A tyrosine on a short loop between helices marked this site on the target, a bacterial cyclic nucleotide-binding domain-containing protein. The binder was a nanobody, numbered here sequentially along its chain. All structures and outcomes were computational predictions, untested by experiment.

Target: MVELADDKYAKYEKYRPLVESIELFDGIEFKNCIKIMAMALQSKIMTGDVIFRKGDAGREMYVVLKGRVQIVDEDVRGDRTLAVLGEGETFGEMAFFERKERSAKAVAMDNCILLALDEDRIQRLLTKSVAVRLLFNLSRMLSRRLRDTNLLLARAKEH

Starting nanobody: QVQLVESGGGLVQAGGSLRLSCTASGRTFSGDDMAWFRQAPGKEREFLATVIEIISANYYMDSVKGRFTISRDKGKNTVYLQMDSLKPEDTAVYYCTANNLLNLDTDYWGQGTQVTVSS

Modelled complex:
């Protein structure tokens, strides 16, 4: 019988296209995605605002729902853009996982809507299966970003 | 005391058009995510189209994409569903809903309006 969908969550079907755009939620059951979003904090960030700086203590990771975020390596000789992240992408995961200070600056390139996900809020909702899927999704994202960084390093050495 | 009232349903020939309206009373819904659902006889309720306010995005199910258009007039506290190129399988009771991501436990539903599309 394939009609085991939870009727309690059928009313949230309108959010399915939004949920499906979020890379972090890939492969997670829809009802669990809704639970995660209900526990997340939403932040409206204005163009040019700094979300966090290198060295800050905060450990939330963020999902971009709207807008673009620039990841910047702050240096005394000048700032350097490491990445530009768009809708559906996640950032801030390194401080979240490592429980260390922020490794880069994050700045809004336009008016942004972010979901902020911290460990305390999400822990209440994590089953083993949801936690495994989230970790796999984050590992895949980190692997892609490592590959992209290696390409940039190769190009920088050519000059 | 929040109430949603759908209107604009009726009988229409295949290939025709209807414009449904959903007007709210009791408070404004300018910050809410509005959506349209339908339920045909003997079938489960089906999501059709939504406006997600916080990200200013409209989403549509594939079955109605290109034929149906959701829009709203915040000044009139009203959301619309423009239905074009109607087919007999669009025959259903159409409902509007409101809630938002910050308050997923609270949702509001209208009583529905009947749309009948004849061959």
């Amino acid at each position: 019988m394939v009609e085991l969908a939870d009727d309690k969550y059928a009313k949230y079907e309108k959010y399915r296209p939004l949920v499906e755009s979020i890379e972090l939620f890939d492969g997670i059951e829809f009802k669990n995605c809704i639970k995660i979003m209900a526990m997340a904090l939403q932040s409206k960030i204005m163009t040019g605002d700094v979300i966090f700086r290198k060295g800050d203590a905060g450990r939330e990771m963020y999902v971009v729902l709207k807008g673009r975020v620039q990841i910047v390596d702050e240096d005394v000789r000048g700032d350097r853009t490491l990445a530009v992240l768009g809708e559906g992408e996640t950032f801030g995961e390194m401080a979240f996982f490592e429980r260390k200070e922020r490794s880069a600056k994050a700045v809004a390139m336009d008016n942004c809507i972010l979901l902020a996900l911290d460990e305390d809020r999400i822990q209440r909702l994590l089953t083993k299966s949801v936690a495994v899927r989230l970790l796999f999704n984050l590992s895949r994202m980190l692997s892609r970003r490592l590959r992209d960084t290696n390409l940039l390093l190769a190009r920088a050495k050519e000059h | 005391q929040v109430q949603l009232v759908e209107s604009g349903g009726g009988l229409v020939q295949a290939g025709g058009s209807l414009r449904l309206s959903c007007t709210a009373s009791g408070r404004t819904f300018s910050g809410d995510d509005m959506a349209w659902f339908r339920q045909a006889p003997g079938k489960e309720r089906e999501f059709l189209a939504t406006v997600i306010e916080i990200i200013s995005a409209n989403y549509y199910m594939d079955s109605v994409k290109g034929r149906f258009t959701i829009s709203r007039d915040k000044g009139k506290n009203t959301v619309y569903l423009q239905m074009d190129s109607l087919k007999p399988e669009d025959t259903a009771v159409y409902y509007c809903t409101a809630n938002n991501l910050l308050n997923l436990d609270t949702d509001y539903w209208g009583q529905g309006t009947q749309v009948t599309v004849s061959s």

That tyrosine, the target's Tyr15, began among the binder's Asp33, Ile52, Asn99, Leu101 and Leu104, with the target's Lys14 beside it. Each variant was built on the template, meaning the best design so far.

## Variant 1: positions 28, 52 and 99

Compared with the starting template, the binder carrying serine in place of Thr28, leucine in place of Ile52 and serine in place of Asn99 showed a predicted gain in affinity. Leu52 in CDR2 kept the target's Tyr15 and also reached Lys14 and Leu18. Ser99 in CDR3 preserved the hydrogen bonds to Lys14 and Tyr15, while position 28 made no steady contact either way. Wider packing by leucine may have helped, though no edit was isolated. All three were carried forward.

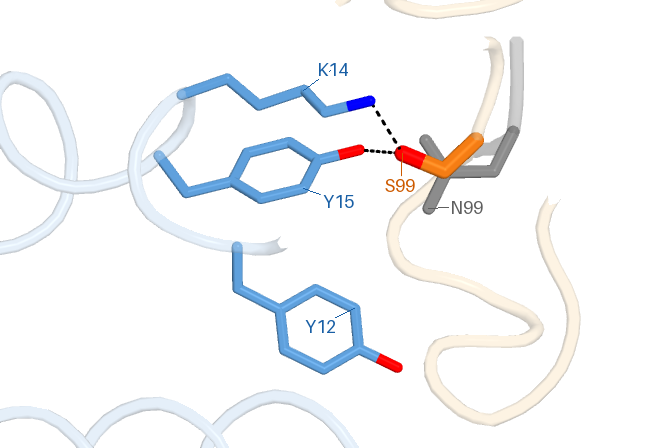
Serine in place of Asn99 near the target's Tyr12, Lys14 and Tyr15, with the old side chain gray, the new orange and target residues blue. These views use one predicted model apiece and draw its polar contacts as dashes; the discussion ignores those that don't recur across predictions.

## Variant 2: positions 101 and 104

In this binder, valine in place of Leu101 and tryptophan in place of Leu104 were predicted to boost binding greatly. Leu104 had lain against the target's Tyr12, Ile34 and Ala38. Tryptophan gave up a backbone hydrogen bond to Tyr12 but also covered Tyr15 and Met37, which Leu101 had touched, while Val101 settled on the target's Ile113. The pose shifted, bringing the binder's Glu44 near the target's like-charged Asp7. A broad ring spanning this hydrophobic patch plausibly outweighed those costs. The pair entered the template.

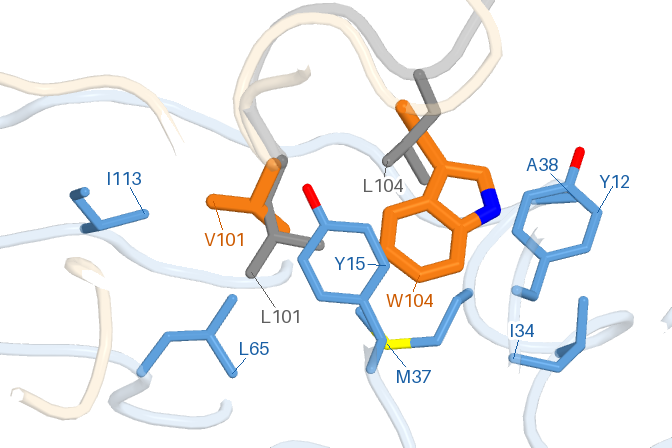
Tryptophan in place of Leu104 and valine in place of Leu101 near the target's Tyr12, Tyr15, Met37 and Ile113, with the old binder laid onto the new pose.

## Variant 3: positions 101 and 104

With isoleucine in place of Val101 and phenylalanine in place of Trp104, predicted affinity was similar to the template's. Phenylalanine covered the same target residues as tryptophan, suggesting that either aromatic ring suited the patch. Ile101 added the target's Tyr15, Leu18 and Met37 without net benefit, and the template stood.

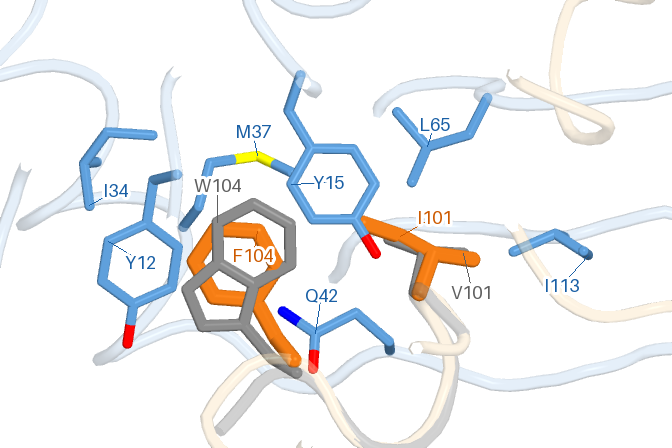
Phenylalanine in place of Trp104 and isoleucine in place of Val101 near the target's Tyr12, Tyr15, Met37 and Ile113.

## Variant 4: positions 50 and 55

Relative to the template, the binder carrying isoleucine in place of Thr50 and leucine in place of Ile55 showed essentially no change in computed affinity. Position 50 still lay against the target's Lys14, and position 55 against Pro17 and Leu18. Threonine's hydroxyl therefore seemed dispensable. Neither edit was kept.

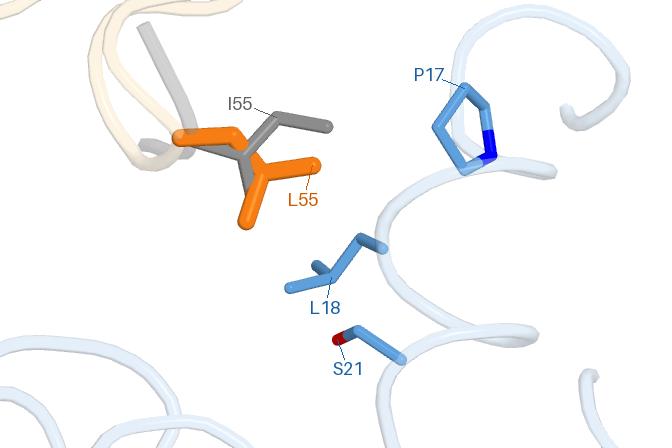
Leucine in place of Ile55 near the target's Pro17, Leu18 and Ser21.

## Variant 5: positions 57 and 105

Here, lysine in place of Ala57 and glycine in place of Asp105 were predicted to boost binding. Lys57 only grazed the target's Pro17, where alanine had made no steady contact. Asp105 had hydrogen-bonded to the target's Tyr12, whereas Gly105 bonded through its backbone to Lys11. The binder's Asp107 also gained a salt bridge to the target's Lys14. Glycine's flexibility may have let CDR3 settle against these lysines, although the edits were not separated. Both were carried forward.

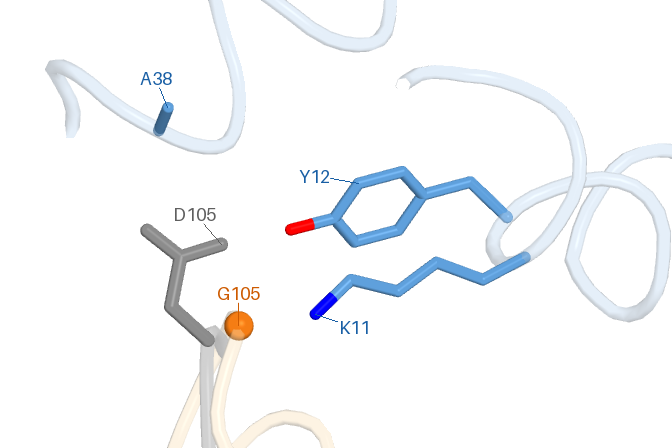
Glycine in place of Asp105 near the target's Lys11, Tyr12 and Ala38.

## Variant 6: positions 53, 97 and 102

With methionine in place of Glu53, lysine in place of Thr97 and glycine in place of Leu102, predicted affinity fell far below the template's, and no reliable pose emerged. Leu102 had covered the target's strand at Gln42, Ser43 and Lys44, which glycine could hardly do. Glu53 and Thr97 had only brushed the target's Lys66 and Lys14, respectively, but the edits made the charge near both lysines less favorable. Any of these could have contributed, and all were dropped.

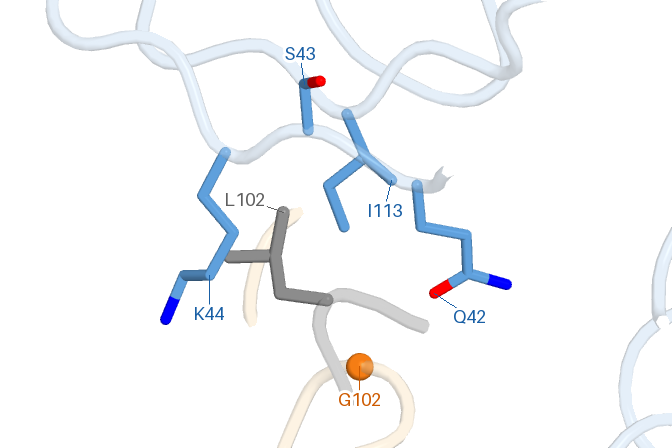
Glycine in place of Leu102, with the target's Gln42, Ser43, Lys44 and Ile113.

## Variant 7: positions 52 and 104

Against the template, the binder carrying tyrosine in place of Leu52 and leucine in place of Trp104 showed a large predicted loss of affinity and could not be placed confidently. Tyrosine may have crowded the space by the target's Lys14, Tyr15 and Pro17. Leucine at 104 had supported a pose earlier, so losing the ring was probably only part of the explanation. Neither was kept.

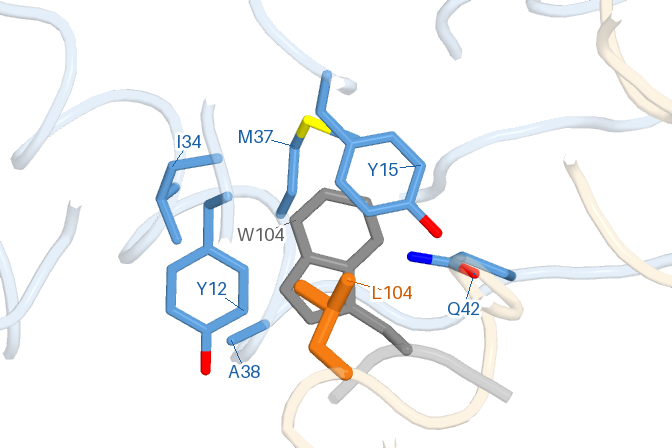
Leucine in place of Trp104, with the target's Tyr12, Tyr15, Ile34, Met37 and Ala38.

## Variant 8: positions 101 and 105

In this binder, alanine in place of Val101 and phenylalanine in place of Gly105 sharply reduced modelled binding. Valine had packed against the target's Tyr15 and Ile113, whereas alanine merely skimmed Gln42 and Ile113. Phe105 lost the backbone bond to Lys11 and moved onto Tyr12, Met37 and Ala38, perhaps competing with the binder's Trp104. The binder's Asp33 also lost hold of Tyr15. The template was retained.

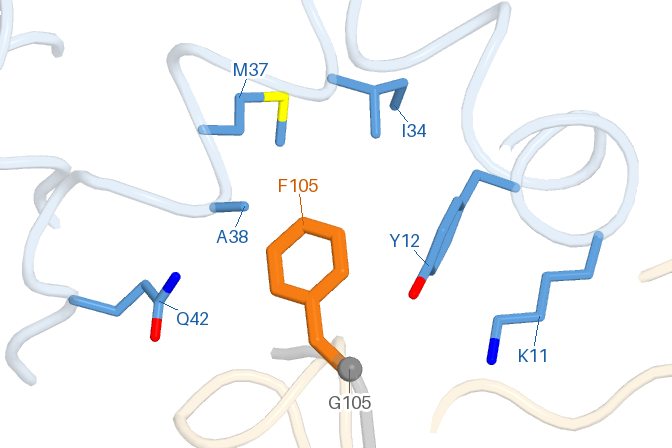
Phenylalanine in place of Gly105 near the target's Lys11, Tyr12, Met37 and Ala38.

## Variant 9: positions 31, 55 and 56

With aspartate in place of Gly31, leucine in place of Ile55 and arginine in place of Ser56, computed affinity stayed about level. Positions 31 and 56 had lacked steady contacts. Asp31 now brushed the target's Lys44 and Arg56 formed a salt bridge with its Glu87, while Leu55 packed as isoleucine had. None was adopted.

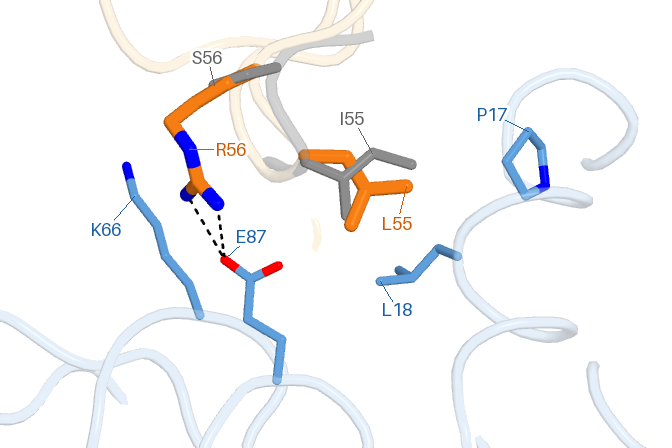
Leucine in place of Ile55 and arginine in place of Ser56 near the target's Pro17, Leu18, Lys66 and Glu87.

## Variant 10: positions 31 and 55

Compared with the template, the binder carrying just aspartate in place of Gly31 and leucine in place of Ile55 showed no appreciable change in predicted affinity. Both residues made the same contacts as in the previous variant. Arg56 had thus apparently added little, perhaps because water competes well with salt bridges at an interface's edge. The template stood.

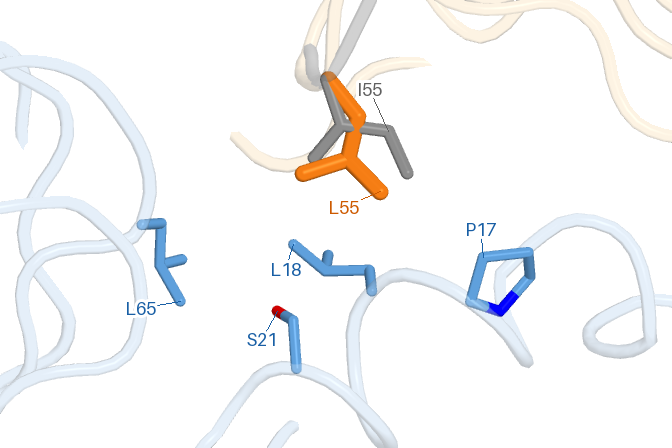
Leucine in place of Ile55 near the target's Pro17, Leu18, Ser21 and Leu65.

## Variant 11: positions 33 and 99

Here, leucine in place of Asp33 and asparagine in place of Ser99 were predicted to reduce binding substantially. Leu33 in CDR1 packed against the target's Lys14 and Tyr15 but could not replace aspartate's hydrogen bond to the tyrosine. Asn99 kept its bond to Tyr15 without serine's packing, and the binder's Leu52 lost both Lys14 and Tyr15. Disturbed packing around the tyrosine seemed a likely cause, and the edits were discarded.

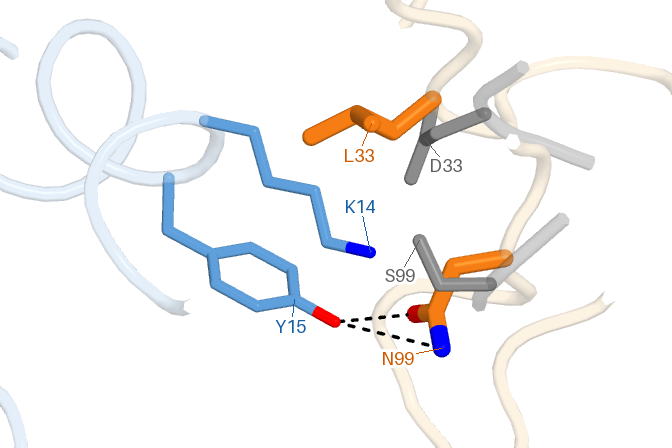
Asparagine in place of Ser99 and leucine in place of Asp33 near the target's Lys14 and Tyr15.

## Variant 12: positions 50 and 105

With aspartate in place of Thr50 and valine in place of Gly105, predicted affinity was far lower, with no dependable pose. Aspartate beside the target's Lys14 might look attractive, but threonine and isoleucine had both simply packed there, and burying a charge is costly. Branched valine may also have strained the backbone that bonded to the target's Lys11. Both were dropped.

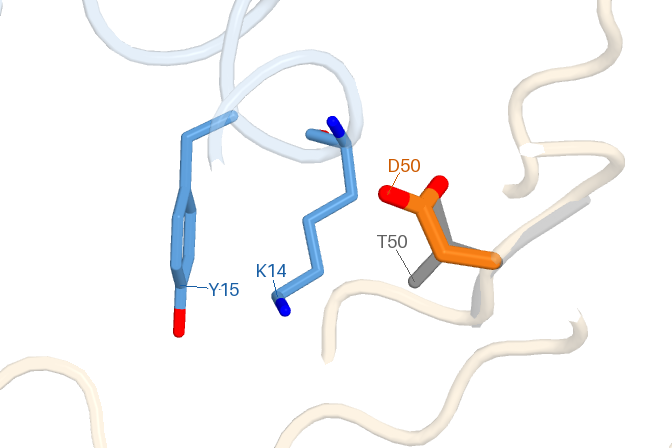
Aspartate in place of Thr50 near the target's Lys14 and Tyr15, with the variant laid onto the earlier design's pose.

## Variant 13: positions 54 and 99

Relative to the template, the binder carrying phenylalanine in place of Ile54 and valine in place of Ser99 showed a steep loss of modelled affinity. The pose shifted. Position 54 kept the target's Leu18 but traded Lys66 and Ile113 for Tyr15 and Leu65. Val99 touched Lys11 and Tyr12, with backbone bonds to Lys14 and Tyr15. The binder's Leu52 and Ile55 both left the target's Pro17, suggesting that the added bulk displaced CDR2. Neither edit was kept.

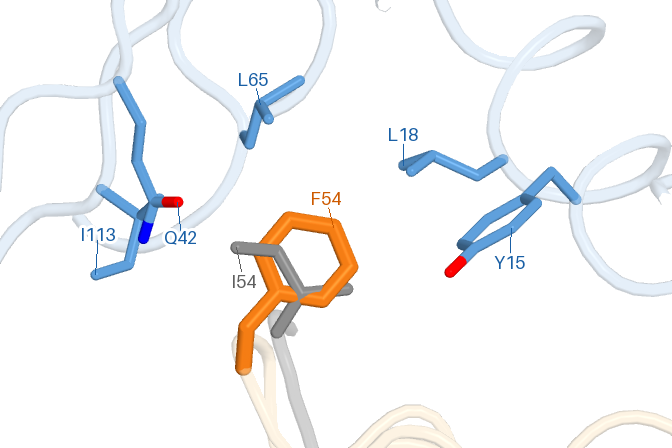
Phenylalanine in place of Ile54 near the target's Tyr15, Leu18, Leu65 and Ile113, with the old binder laid onto the new pose.

## Variant 14: positions 99 and 100

In this binder, tyrosine in place of Ser99 and glutamine in place of Asn100 left predicted binding about unchanged. Tyr99 packed against the target's Lys14 and Tyr15, but positions 99 and 33 both lost their hydrogen bonds to Tyr15. Gln100 supplied a backbone bond to it, where asparagine had only grazed it. The new contacts may have compensated, so neither a small residue at 99 nor Asp33's bond appeared indispensable. The template was retained.

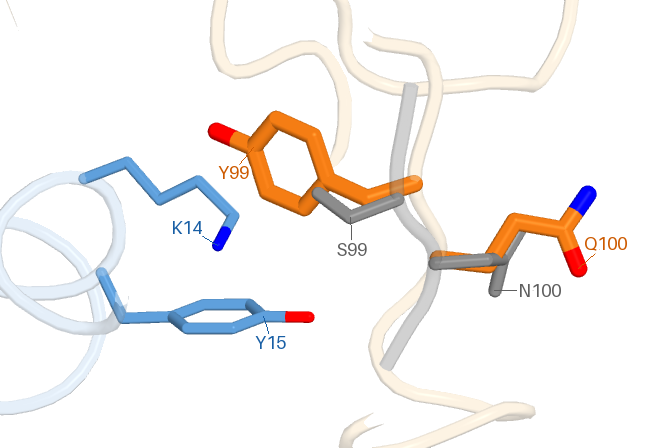
Tyrosine in place of Ser99 and glutamine in place of Asn100 near the target's Lys14 and Tyr15.

## Variant 15: positions 50 and 59

With tryptophan in place of Thr50 and asparagine in place of Tyr59, computed affinity was much lower, and the binder found no convincing pose. Tyr59 had hydrogen-bonded to the target's Glu13 and rested on Lys14, Arg16 and Pro17, a span asparagine was unlikely to cover. Tryptophan may also have been too large beside Lys14. Neither was adopted.

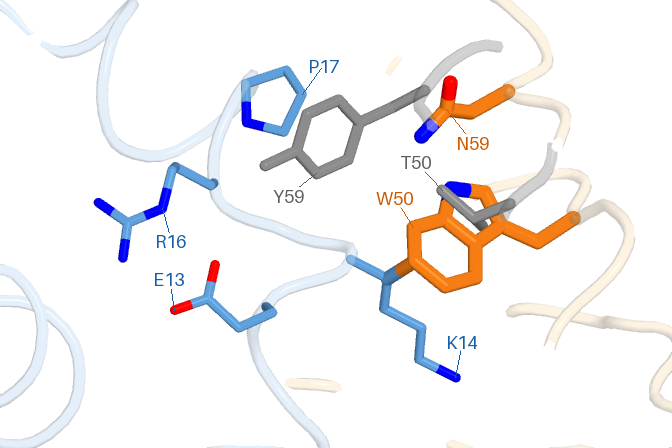
Asparagine in place of Tyr59 and tryptophan in place of Thr50, with the target's Glu13, Lys14, Arg16 and Pro17.

## What the target wanted

The best design was variant 5, with a confidently modelled interface and far higher predicted affinity than the start.

Final nanobody: QVQLVESGGGLVQAGGSLRLSCTASGRSFSGDDMAWFRQAPGKEREFLATVLEIISKNYYMDSVKGRFTISRDKGKNTVYLQMDSLKPEDTAVYYCTASNVLNWGTDYWGQGTQVTVSS

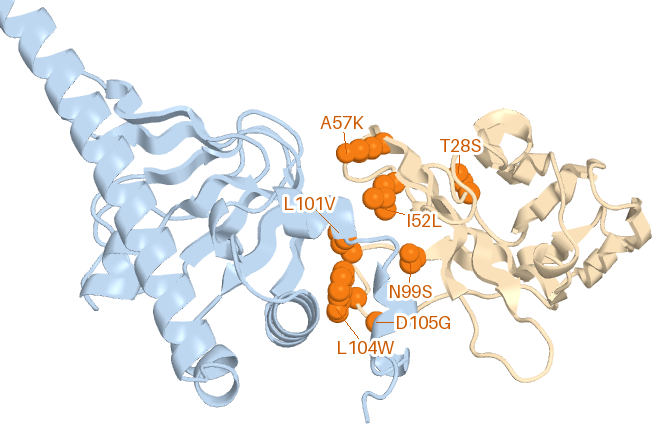
The whole final complex, with the target pale blue, the binder pale orange and side chains differing from the start as orange spheres.

The predictions favored an aromatic ring at binder position 104, spanning the target's Tyr12, Tyr15, Ile34, Met37 and Ala38, with valine or isoleucine at 101 against Ile113. Around the target's Tyr15, they favored close packing plus hydrogen bonding, supplied by the binder's Asp33, Leu52 and Ser99, although Tyr99 with Gln100 did about as well.

Aliphatic residues at binder positions 54 and 55 suited the target's Leu18 region, while the binder's Tyr59 covered Glu13 and Pro17 and its Leu102 covered the Gln42 strand. Facing the target's Lys11 and Lys14, the predictions favored glycine at 105, aspartate at 107 and a modest, uncharged side chain at 50.

Extra charges at binder positions 31 and 56 brought no predicted gain. The changes to avoid appeared to be added bulk at 50, 52, 54 or 105, charge at 50, and much smaller side chains at 59, 101 or 102, though each was tried only alongside other edits.